# Side-chain changes at an antibody interface with Rv0028

The target is Rv0028, an uncharacterized protein from Mycobacterium tuberculosis: TDANPAFDTVHPSGHILVRSCRGGYMHSVSLSEAAMETDAETLAEAILLTADVSCLKALLEVRNEIVAAGHTPSAQVPTTDDLNVAIEKLLAHQLRRRNR

The starting binder is an antibody Fv: VH: EVQLLESGGGLVQPGGSLRLSCAASGFKVGIYRMSWVRQAPGKGLEWVSSIGRGDRSEYYADSVKGRFTISRDNSKNTLYLQMNSLRAEDTAVYYCARDPEDDDGDNNALGVWGQGTTVTVSS VL: QAVLTQPASLSASPGASASLTCTLRSGDYLILFFVYWYQQKPGSPPQYLLRYLSDSNKQQGSGVPSRFSGSKDASANAGILLISGLQSEDEADYYCMINDFTGLVFGGGTKLTVL

Backbone model:
């Protein structure tokens, strides 16, 4: 078993990696050079959207553990629907295109 | 008339070294993420290495880490791959390519590949 | 490390459609990645065809006919290249690719035969 599992999400651009720990805590944010060329507002949005997916992956693992133990998760524990909504928001986001 | 032209391939003994060059025309190599991709005889494409815009973002496949070094010379508009400690399994056609990570939507095609240069590692 | 799996070969008749799959095997969601597609004919370098993230975020390569299109099958964790109206010149090797932050990952390729 993995005592400190990582829940990674890469932004579709390939230039942002967010890692979360079990329980949904953010571990790290890594940016490549192309992400650093994006305006600050767009970059902040991309990081937050990527982090939401990363965090929800980690919280869904907690949900799975509760169900596997034979219990009903409380309403505060996120569901697969919450993850799907976060994914939809992330997929609609693009890093700013360069001038042509 | 964006073009890439690889050179520097050849026959080399195991443990030897080669430096591949990729001369670019019609665009500046410094403003694109650039890659080396290889293809062993009768096999598929294998990513080897990429270099990002700017000086410090170099990425390597695990199979070549510590042995290969990607670089470029913006004044010569040329991408390089220094290959050391060559092994038989490094035998392949090596392609230079503009990385599909370019966010310019109108030309986000790796439609610019060189014709490749052949590296044969054999005793 | 991400692994993309493609069937080694596929055959289809002229005028028919071919559906080429690219499955991500490494425990992540392919729906989150742009899937890039390349065509390679014997003796030639690969050529970029298209990329697909979603129906609202996709791009056809320059000069690539509209009969080439991308999609995904989320339940199979796979990207799909659809080639409709198959022509003899579509006989080629086809590769998928993703960018997984640390590098590019190619699938093993599918040889498409048009019989």
């Amino acid at each position: 078993t993995d005592a400190n599992p990582a829940f990674d999400t890469v932004h579709p651009s390939g230039h942002i990696l967010v890692r979360s720990c079990r329980g949904g805590y953010m571990h790290s944010v890594s940016l490549s050079e192309a992400a650093m060329e994006t305006d600050a507002e767009t970059l902040a949005e991309a990081i937050l959207l990527t982090a939401d997916v990363s965090c929800l992956k980690a919280l869904l693992e907690v949900r799975n553990e509760i169900v596997a133990a034979g219990h009903t998760p409380s309403a505060q524990v996120p569901t697969t629907d919450d993850l799907n909504v976060a994914i939809e928001k992330l997929l609609a986001h693009q890093l700013r295109r360069r001038n042509r | 008339e964006v073009q890439l032209l690889e050179s520097g391939g050849g026959l080399v003994q195991p443990g030897g070294s080669l430096r591949l060059s990729c001369a670019a025309s019609g665009f500046k190599v410094g403003i694109y993420r650039m890659s080396w991709v290889r293809q062993a005889p009768g096999k598929g494409l294998e990513w080897v290495s990429s270099i990002g815009r700017g000086d410090r973002s170099e990425y390597y496949a695990d199979s070549v880490k510590g042995r290969f070094t990607i670089s470029r010379d913006n004044s010569k508009n040329t991408l390089y791959l220094q290959m050391n400690s060559l092994r038989a399994e490094d035998t392949a056609v090596y392609y230079c390519a503009r990385d599909p990570e370019d966010d310019d939507g109108d030309n986000n095609a790796l439609g610019v590949w060189g014709q490749g240069t052949t590296v044969t590692v054999s005793s | 490390q991400a692994v993309l799996t493609q069937p080694a070969s596929l055959s289809a008749s002229p005028g028919a459609s071919a559906s080429l799959t690219c499955t991500l095997r490494s425990g992540d969601y392919l729906i989150l990645f742009f899937v890039y597609w390349y065509q390679q004919k014997p003796g030639s370098p690969p050529q970029y065809l298209l990329r697909y993230l979603s129906d609202s975020n996709k791009q056809q390569g320059s000069g690539v006919p509209s009969r080439f299109s991308g999609s995904k099958d989320a339940s199979a964790n796979a990207g799909i290249l659809l080639i409709s109206g198959l022509q003899s010149e579509d006989e080629a090797d086809y590769y998928c690719m993703i960018n997984d932050f640390t590098g590019l990952v190619f699938g093993g390729g599918t040889k498409l035969t048009v019989l």

The site spans a strand-and-loop surface around target Val10 to Leu17 and Ser30 to Ser32, helical patches bearing Glu33, Glu37, Lys57, Ile87 and Leu91, and a basic tail around Arg97. Binder residues are labelled VH or VL, and unlabelled residues belong to the target. Numbering is sequential along each chain. All structures and changes in binding described here are computed, not measured.

## The VL contacts and the edge of CDR-H3

Trial 1 puts tryptophan in place of both VL Ile31 and VL Leu32, which rest against target Leu91 and Ile87, respectively. With these changes, the binder is predicted to grip the target far worse. No reliable bound arrangement emerges, possibly because two large rings crowd the helix. The starting sequence remains the working design.

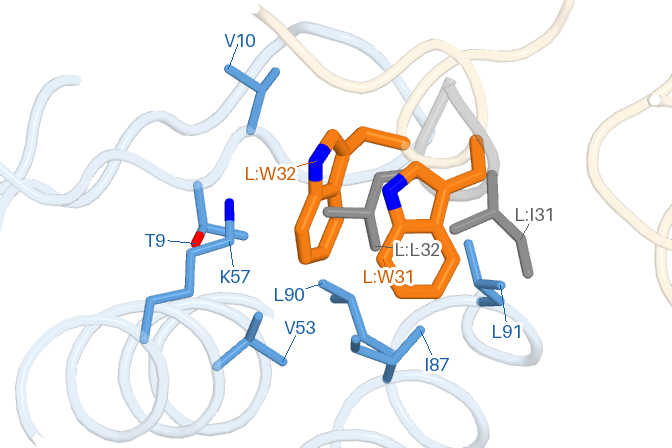
Tryptophan in place of VL Ile31 and VL Leu32 near target Ile87, Leu90 and Leu91, with old side chains gray, new ones orange and target residues blue. Throughout, dashed lines are the polar contacts of just the one model drawn; the text counts only contacts that most of the models share.

Trial 2 puts glutamine in place of VL Ser54, which has no stable contact, and aspartate in place of VL Phe101, which lies against target Val10, His15, Ile16, Leu17, Ser30 and Leu31. With this pair, predicted binding weakens sharply. The binder cannot be placed with confidence. Burying a charge in a largely hydrophobic patch is a plausible cause, although the changes are not separated.

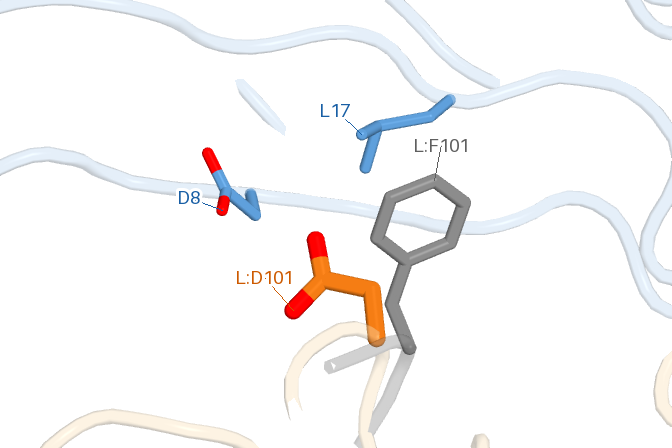
Aspartate in place of VL Phe101, with target Asp8 and Leu17 and the old binder overlaid on the new pose.

Trial 3 puts glutamate in place of VH Asp104, which grazes target Arg97. Where this change is made, computed affinity is about preserved. The longer side chain forms a salt bridge with Arg96, and CDR-H2 gains contacts with Glu33 and Arg97. Such a bridge may earn little if water already solvates both charges well. The change is not kept.

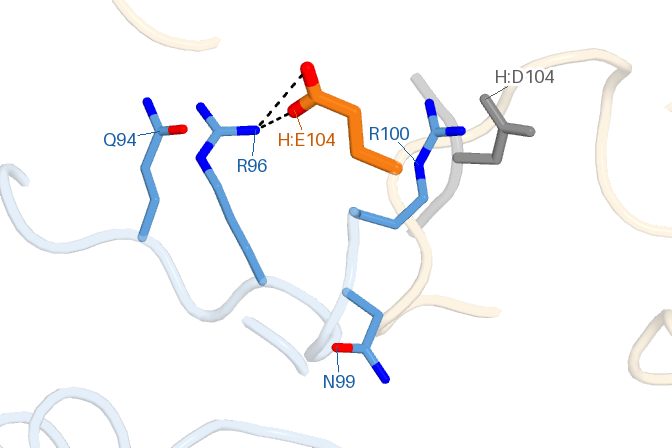
Glutamate in place of VH Asp104, with target Gln94, Arg96, Asn99 and Arg100.

Trial 4 puts aspartate in place of VL Tyr29 and glutamine in place of VL Phe34, whose rings meet target Lys57 and Pro12, respectively. With both, the binder is expected to grip the target worse. VL Gln34 still meets Pro12, but VL Asp29 only brushes Ile87 and VL Ile31 loses its packing against Leu91. VH Arg33 and VH Arg53 also approach target Arg96, so lost packing and charge repulsion may both contribute.

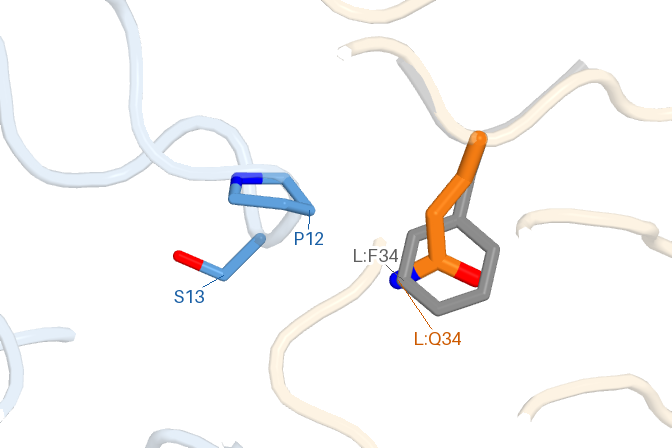
Glutamine in place of VL Phe34, with target Pro12 and Ser13.

Trial 5 puts glutamine in place of VH Asp103, which skims target Arg97 and Arg98, and methionine in place of VL Phe34, which sits against Pro12. With these changes, modelled binding holds roughly steady. VH Gln103 lies against Arg100 and VH Arg56 forms a salt bridge with Glu37, while VL Met34 scarcely reaches Pro12 and VH Arg53 nears the positive Arg100. Gains and losses may cancel, and neither change is kept.

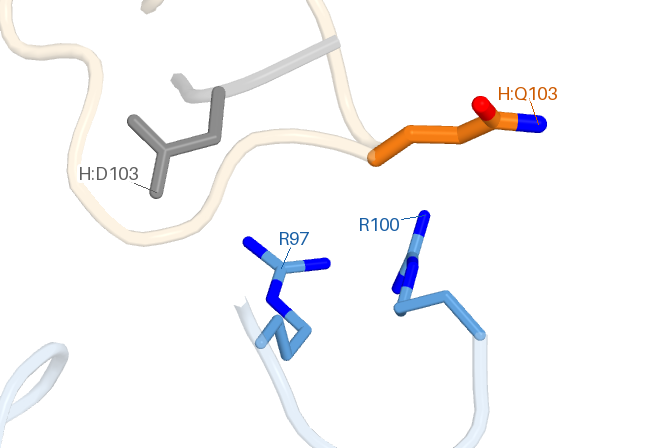
Glutamine in place of VH Asp103, with target Arg97 and Arg100 and the old binder overlaid on the new pose.

Trial 6 puts aspartate in place of VH Gly105, which lightly touches target Arg97, and histidine in place of VL Leu32, which contacts Ile87. Where these changes are made, predicted affinity drops steeply. There is no dependable pose to inspect. A polar ring may suit the hydrophobic helix poorly, or another acid may disturb the already acidic CDR-H3.

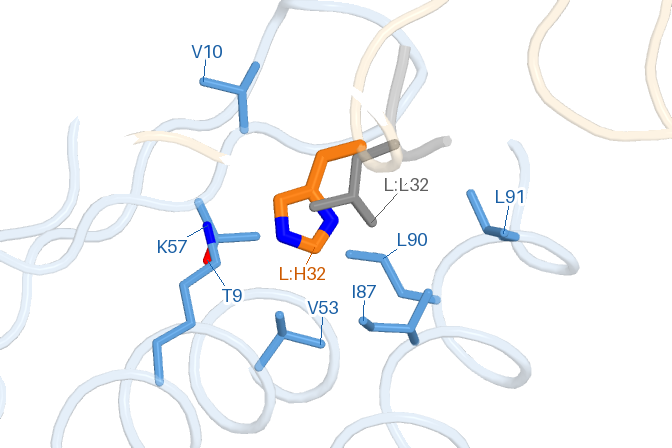
Histidine in place of VL Leu32, with target residues including Val10, Ile87, Leu90 and Leu91.

## CDR-L3, CDR-H3 and the loop around target Gly14

Trial 7 puts tyrosine in place of VL Asn99, which makes glancing contact with target Ser13 and Gly14. With tyrosine, the binder is predicted to grip the target about the same. The ring finds no lasting partner, and the pose shifts: VH Glu101 gains a backbone hydrogen bond with His15, while VH Asp55 meets the similarly charged Glu33. The added bulk appears to bring no net benefit and is not retained.

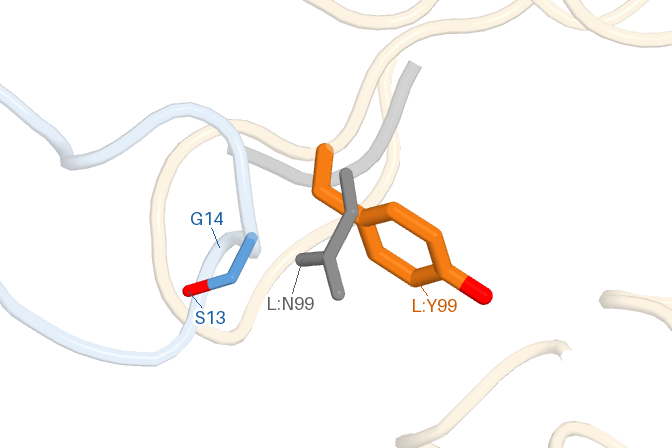
Tyrosine in place of VL Asn99, with target Ser13 and Gly14.

Trial 8 puts threonine in place of VL Asn99, beside target Ser13 and Gly14, and isoleucine in place of VL Phe101, on the patch around Ile16 and Leu17. With this pair, computed binding weakens greatly. The bound arrangement is uncertain, so contacts offer no explanation and neither change can be singled out.

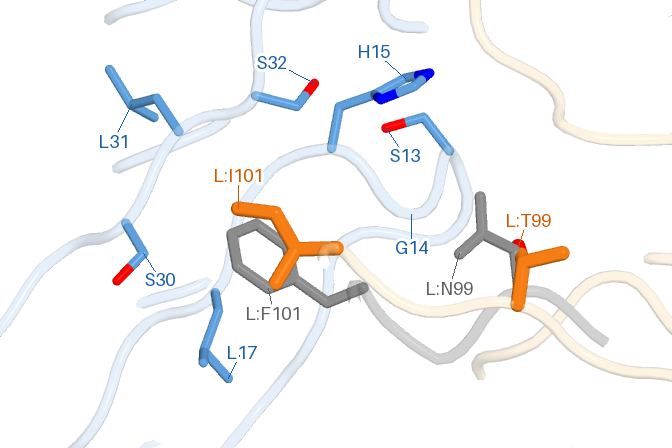
Threonine in place of VL Asn99 and isoleucine in place of VL Phe101, with target residues including Gly14, His15 and Leu17.

Trial 9 puts glutamate in place of VH Asp106, which lacks a consistent contact, and tryptophan in place of VL Leu53, which touches target Pro12 and Leu91. Where both changes are made, expected affinity falls sharply. No trustworthy pose results. Tryptophan may be too large for the space by Pro12 and Leu91, though the glutamate could also contribute.

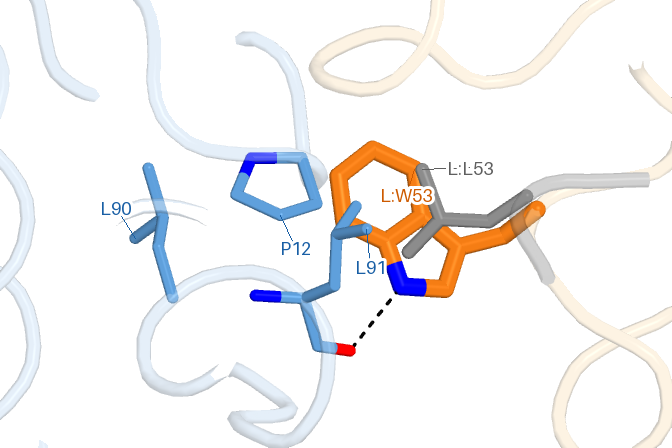
Tryptophan in place of VL Leu53, with target Pro12, Leu90 and Leu91.

Trial 10 puts leucine in place of VH Gly105, which grazes target Arg97, and valine in place of VL Phe101, on the Ile16 and Leu17 patch. With these changes, the binder is predicted to grip the target better, and both enter the working design. VH Leu105 nestles against Glu37, Leu95, Arg96 and Arg97, with backbone hydrogen bonds to His15 and Leu95. VL Val101 contacts His15 through Leu17 and forms a backbone-to-backbone hydrogen bond with Gly14. CDR-H2 gains packing, while VL Ile31 loses its hold on Leu91. Leucine plausibly fills unused space, but the credit belongs to the pair.

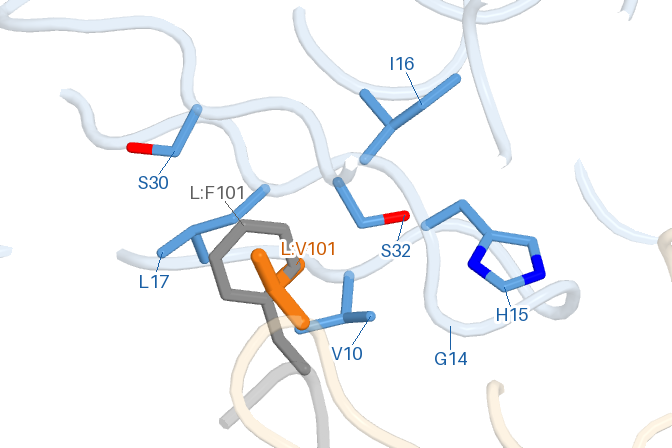
Valine in place of VL Phe101, with target residues including Gly14, His15, Ile16 and Leu17.

Trial 11 puts isoleucine in place of VL Asp100, which brushes target Val10 and Gly14. With this single change, predicted binding improves, and it is carried forward. VL Ile100 itself only skims Gly14, but VH Leu105 now reaches Thr38, VL Tyr29 reaches Ile87 and VL Val101 reaches Ser32. Removing a charge beside a nonpolar surface may let the surrounding loops settle closer.

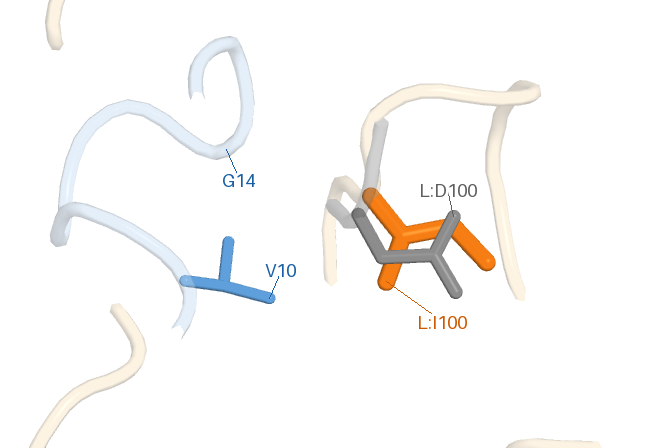
Isoleucine in place of VL Asp100, with target Val10 and Gly14.

Trial 12 puts glycine in place of VH Asp102, which has a backbone hydrogen bond with target Arg97, and proline in place of VH Asn108, which hydrogen-bonds to His15 and the Ser13 backbone. Where these changes are made, modelled affinity falls far below that of the working design. VH Gly102 holds no stable contact, VH Pro108 hardly reaches Ser13, and VH Asp103 nears the acidic Glu37. Lost hydrogen bonds and an altered loop shape are likely causes.

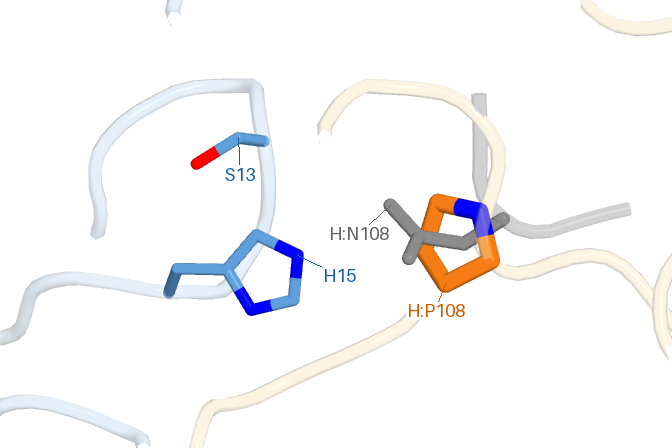
Proline in place of VH Asn108, with target Ser13 and His15.

## Around target Val10 and the neighbouring helices

Trial 13 puts arginine in place of VH Asp55, which has no steady partner, and leucine in place of VL Asp28, which forms a salt bridge with target Lys57. With this pair, the binder is expected to grip the target better, and both join the working design. VL Leu28 lies against Asp8 and Val10, and VL Gly27 gains a backbone hydrogen bond with Lys57, although VL Leu32 loses its packing against Ile87. VH Arg55 only grazes Glu33. The new packing may outweigh the lost bridge, and a positive charge near Glu33 may also help.

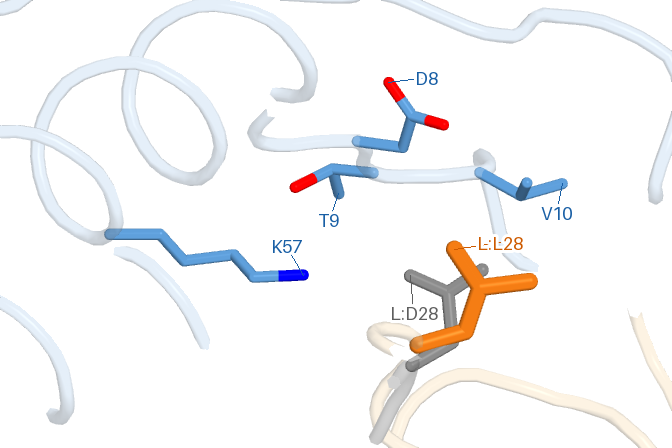
Leucine in place of VL Asp28, with target Asp8, Thr9, Val10 and Lys57.

Trial 14 puts glutamine in place of VH Asp103, whose backbone bonds to that of target Arg97, and valine in place of VL Leu32, now against Leu90 and Leu91. With these changes, computed binding weakens. Both positions keep their partners, but VH Leu105 loses Thr38. The contacts explain little. Since the same glutamine is part of a neutral pair in trial 5, a looser fit by the shorter valine is a tentative explanation.

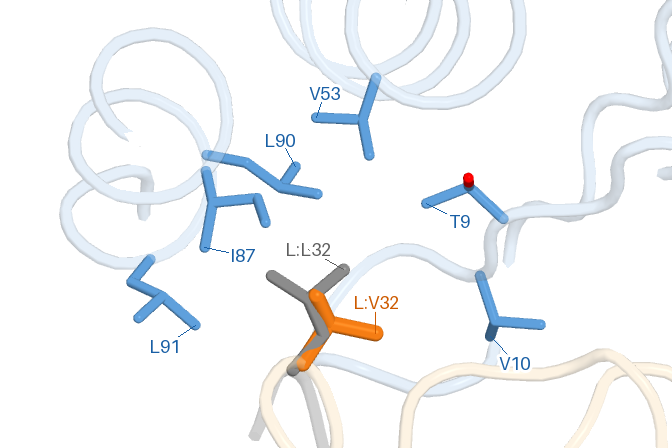
Valine in place of VL Leu32, with target residues including Ile87, Leu90 and Leu91.

Trial 15 puts proline in place of VL Ile100, now against target Val10, and isoleucine in place of VL Val101, which bonds to Gly14 and covers His15 to Leu17 and Ser30 to Ser32. Where both changes are made, predicted affinity is essentially preserved, and the working design stands. VL Ile101 retains the Gly14 bond and most of the packing, while VL Pro100 only brushes Val10. A salt bridge from VH Asp103 to Arg96 may offset the hydrogen bonds that VH Asn108 loses. Isoleucine thus appears tolerable here, so the result of trial 8 may reflect its partner change or the earlier sequence.

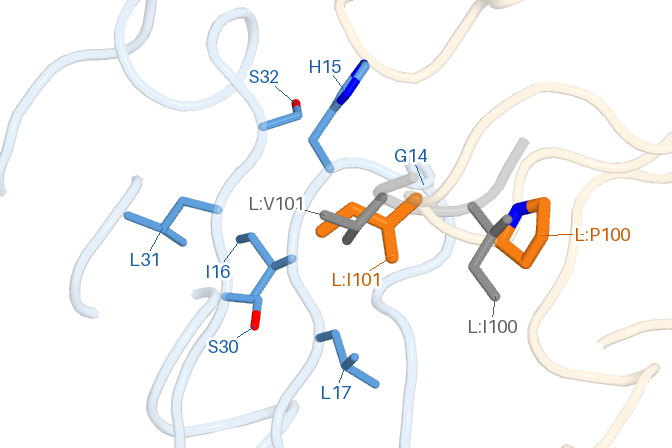
Proline in place of VL Ile100 and isoleucine in place of VL Val101, with target Gly14 to Leu17 and Ser30 to Ser32.

Trial 16 puts tryptophan in place of VL Ile31, which lightly touches target Ile87 and Leu91. With this change alone, the binder is predicted to grip the target worse. The ring merely skims Leu91. Despite some new VH contacts, VL Gly27 loses its bond to Lys57, VL Tyr29 leaves Leu83 and VH Ser57 leaves Glu33. The bulk probably displaces CDR-L1, which may also contribute in trial 1.

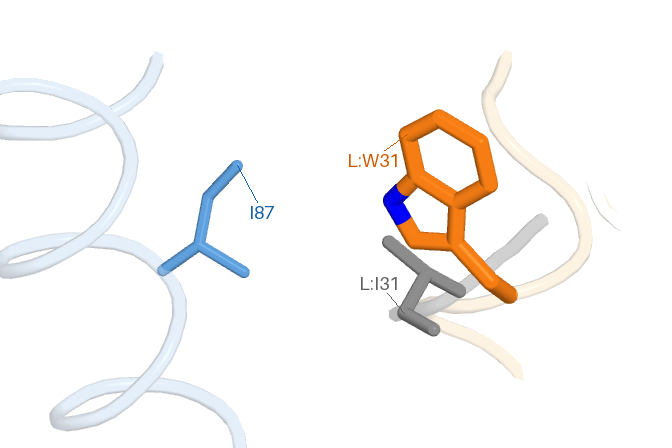
Tryptophan in place of VL Ile31, with target Ile87.

## The interface as a whole

The best design is the one from trial 13, predicted to bind far better than the start. It carries VH Arg55, VH Leu105, VL Leu28, VL Ile100 and VL Val101: VH: EVQLLESGGGLVQPGGSLRLSCAASGFKVGIYRMSWVRQAPGKGLEWVSSIGRGRRSEYYADSVKGRFTISRDNSKNTLYLQMNSLRAEDTAVYYCARDPEDDDLDNNALGVWGQGTTVTVSS VL: QAVLTQPASLSASPGASASLTCTLRSGLYLILFFVYWYQQKPGSPPQYLLRYLSDSNKQQGSGVPSRFSGSKDASANAGILLISGLQSEDEADYYCMINIVTGLVFGGGTKLTVL

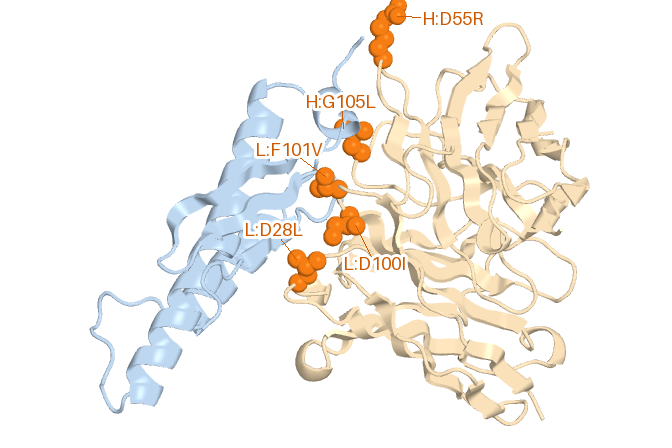
The whole final complex, with the target pale blue, the binder pale orange and side chains that differ from the start as orange spheres.

The predictions favor medium-sized aliphatic side chains supported by backbone hydrogen bonds. VL Val101 covers the target's Ile16 and Leu17 patch, VH Leu105 spans Glu37 and the tail from Leu95 to Arg97, and VL Leu28 and VL Ile100 meet Val10. Among the retained changes, only VL Ile100 is tested alone.

They also favor keeping VL Leu32 and VL Leu53 against target Leu91, the VL Tyr29 ring against Lys57 and Ile87, and a nonpolar side chain such as VL Phe34 at Pro12. CDR-H3 appears to need its polar links, particularly from the VH Asn108 amide to Ser13 and His15 and from its backbone to the tail.

Largely on the evidence of paired changes, the predictions disfavor tryptophan along the Leu91 helix, aspartate at the aromatic packing positions VL 29 and VL 101, a shorter or polar residue at VL 32, and glycine or proline in place of hydrogen-bonding CDR-H3 residues. Added salt bridges to the basic tail bring no clear predicted gain, whereas well-fitted nonpolar packing accompanies each improvement.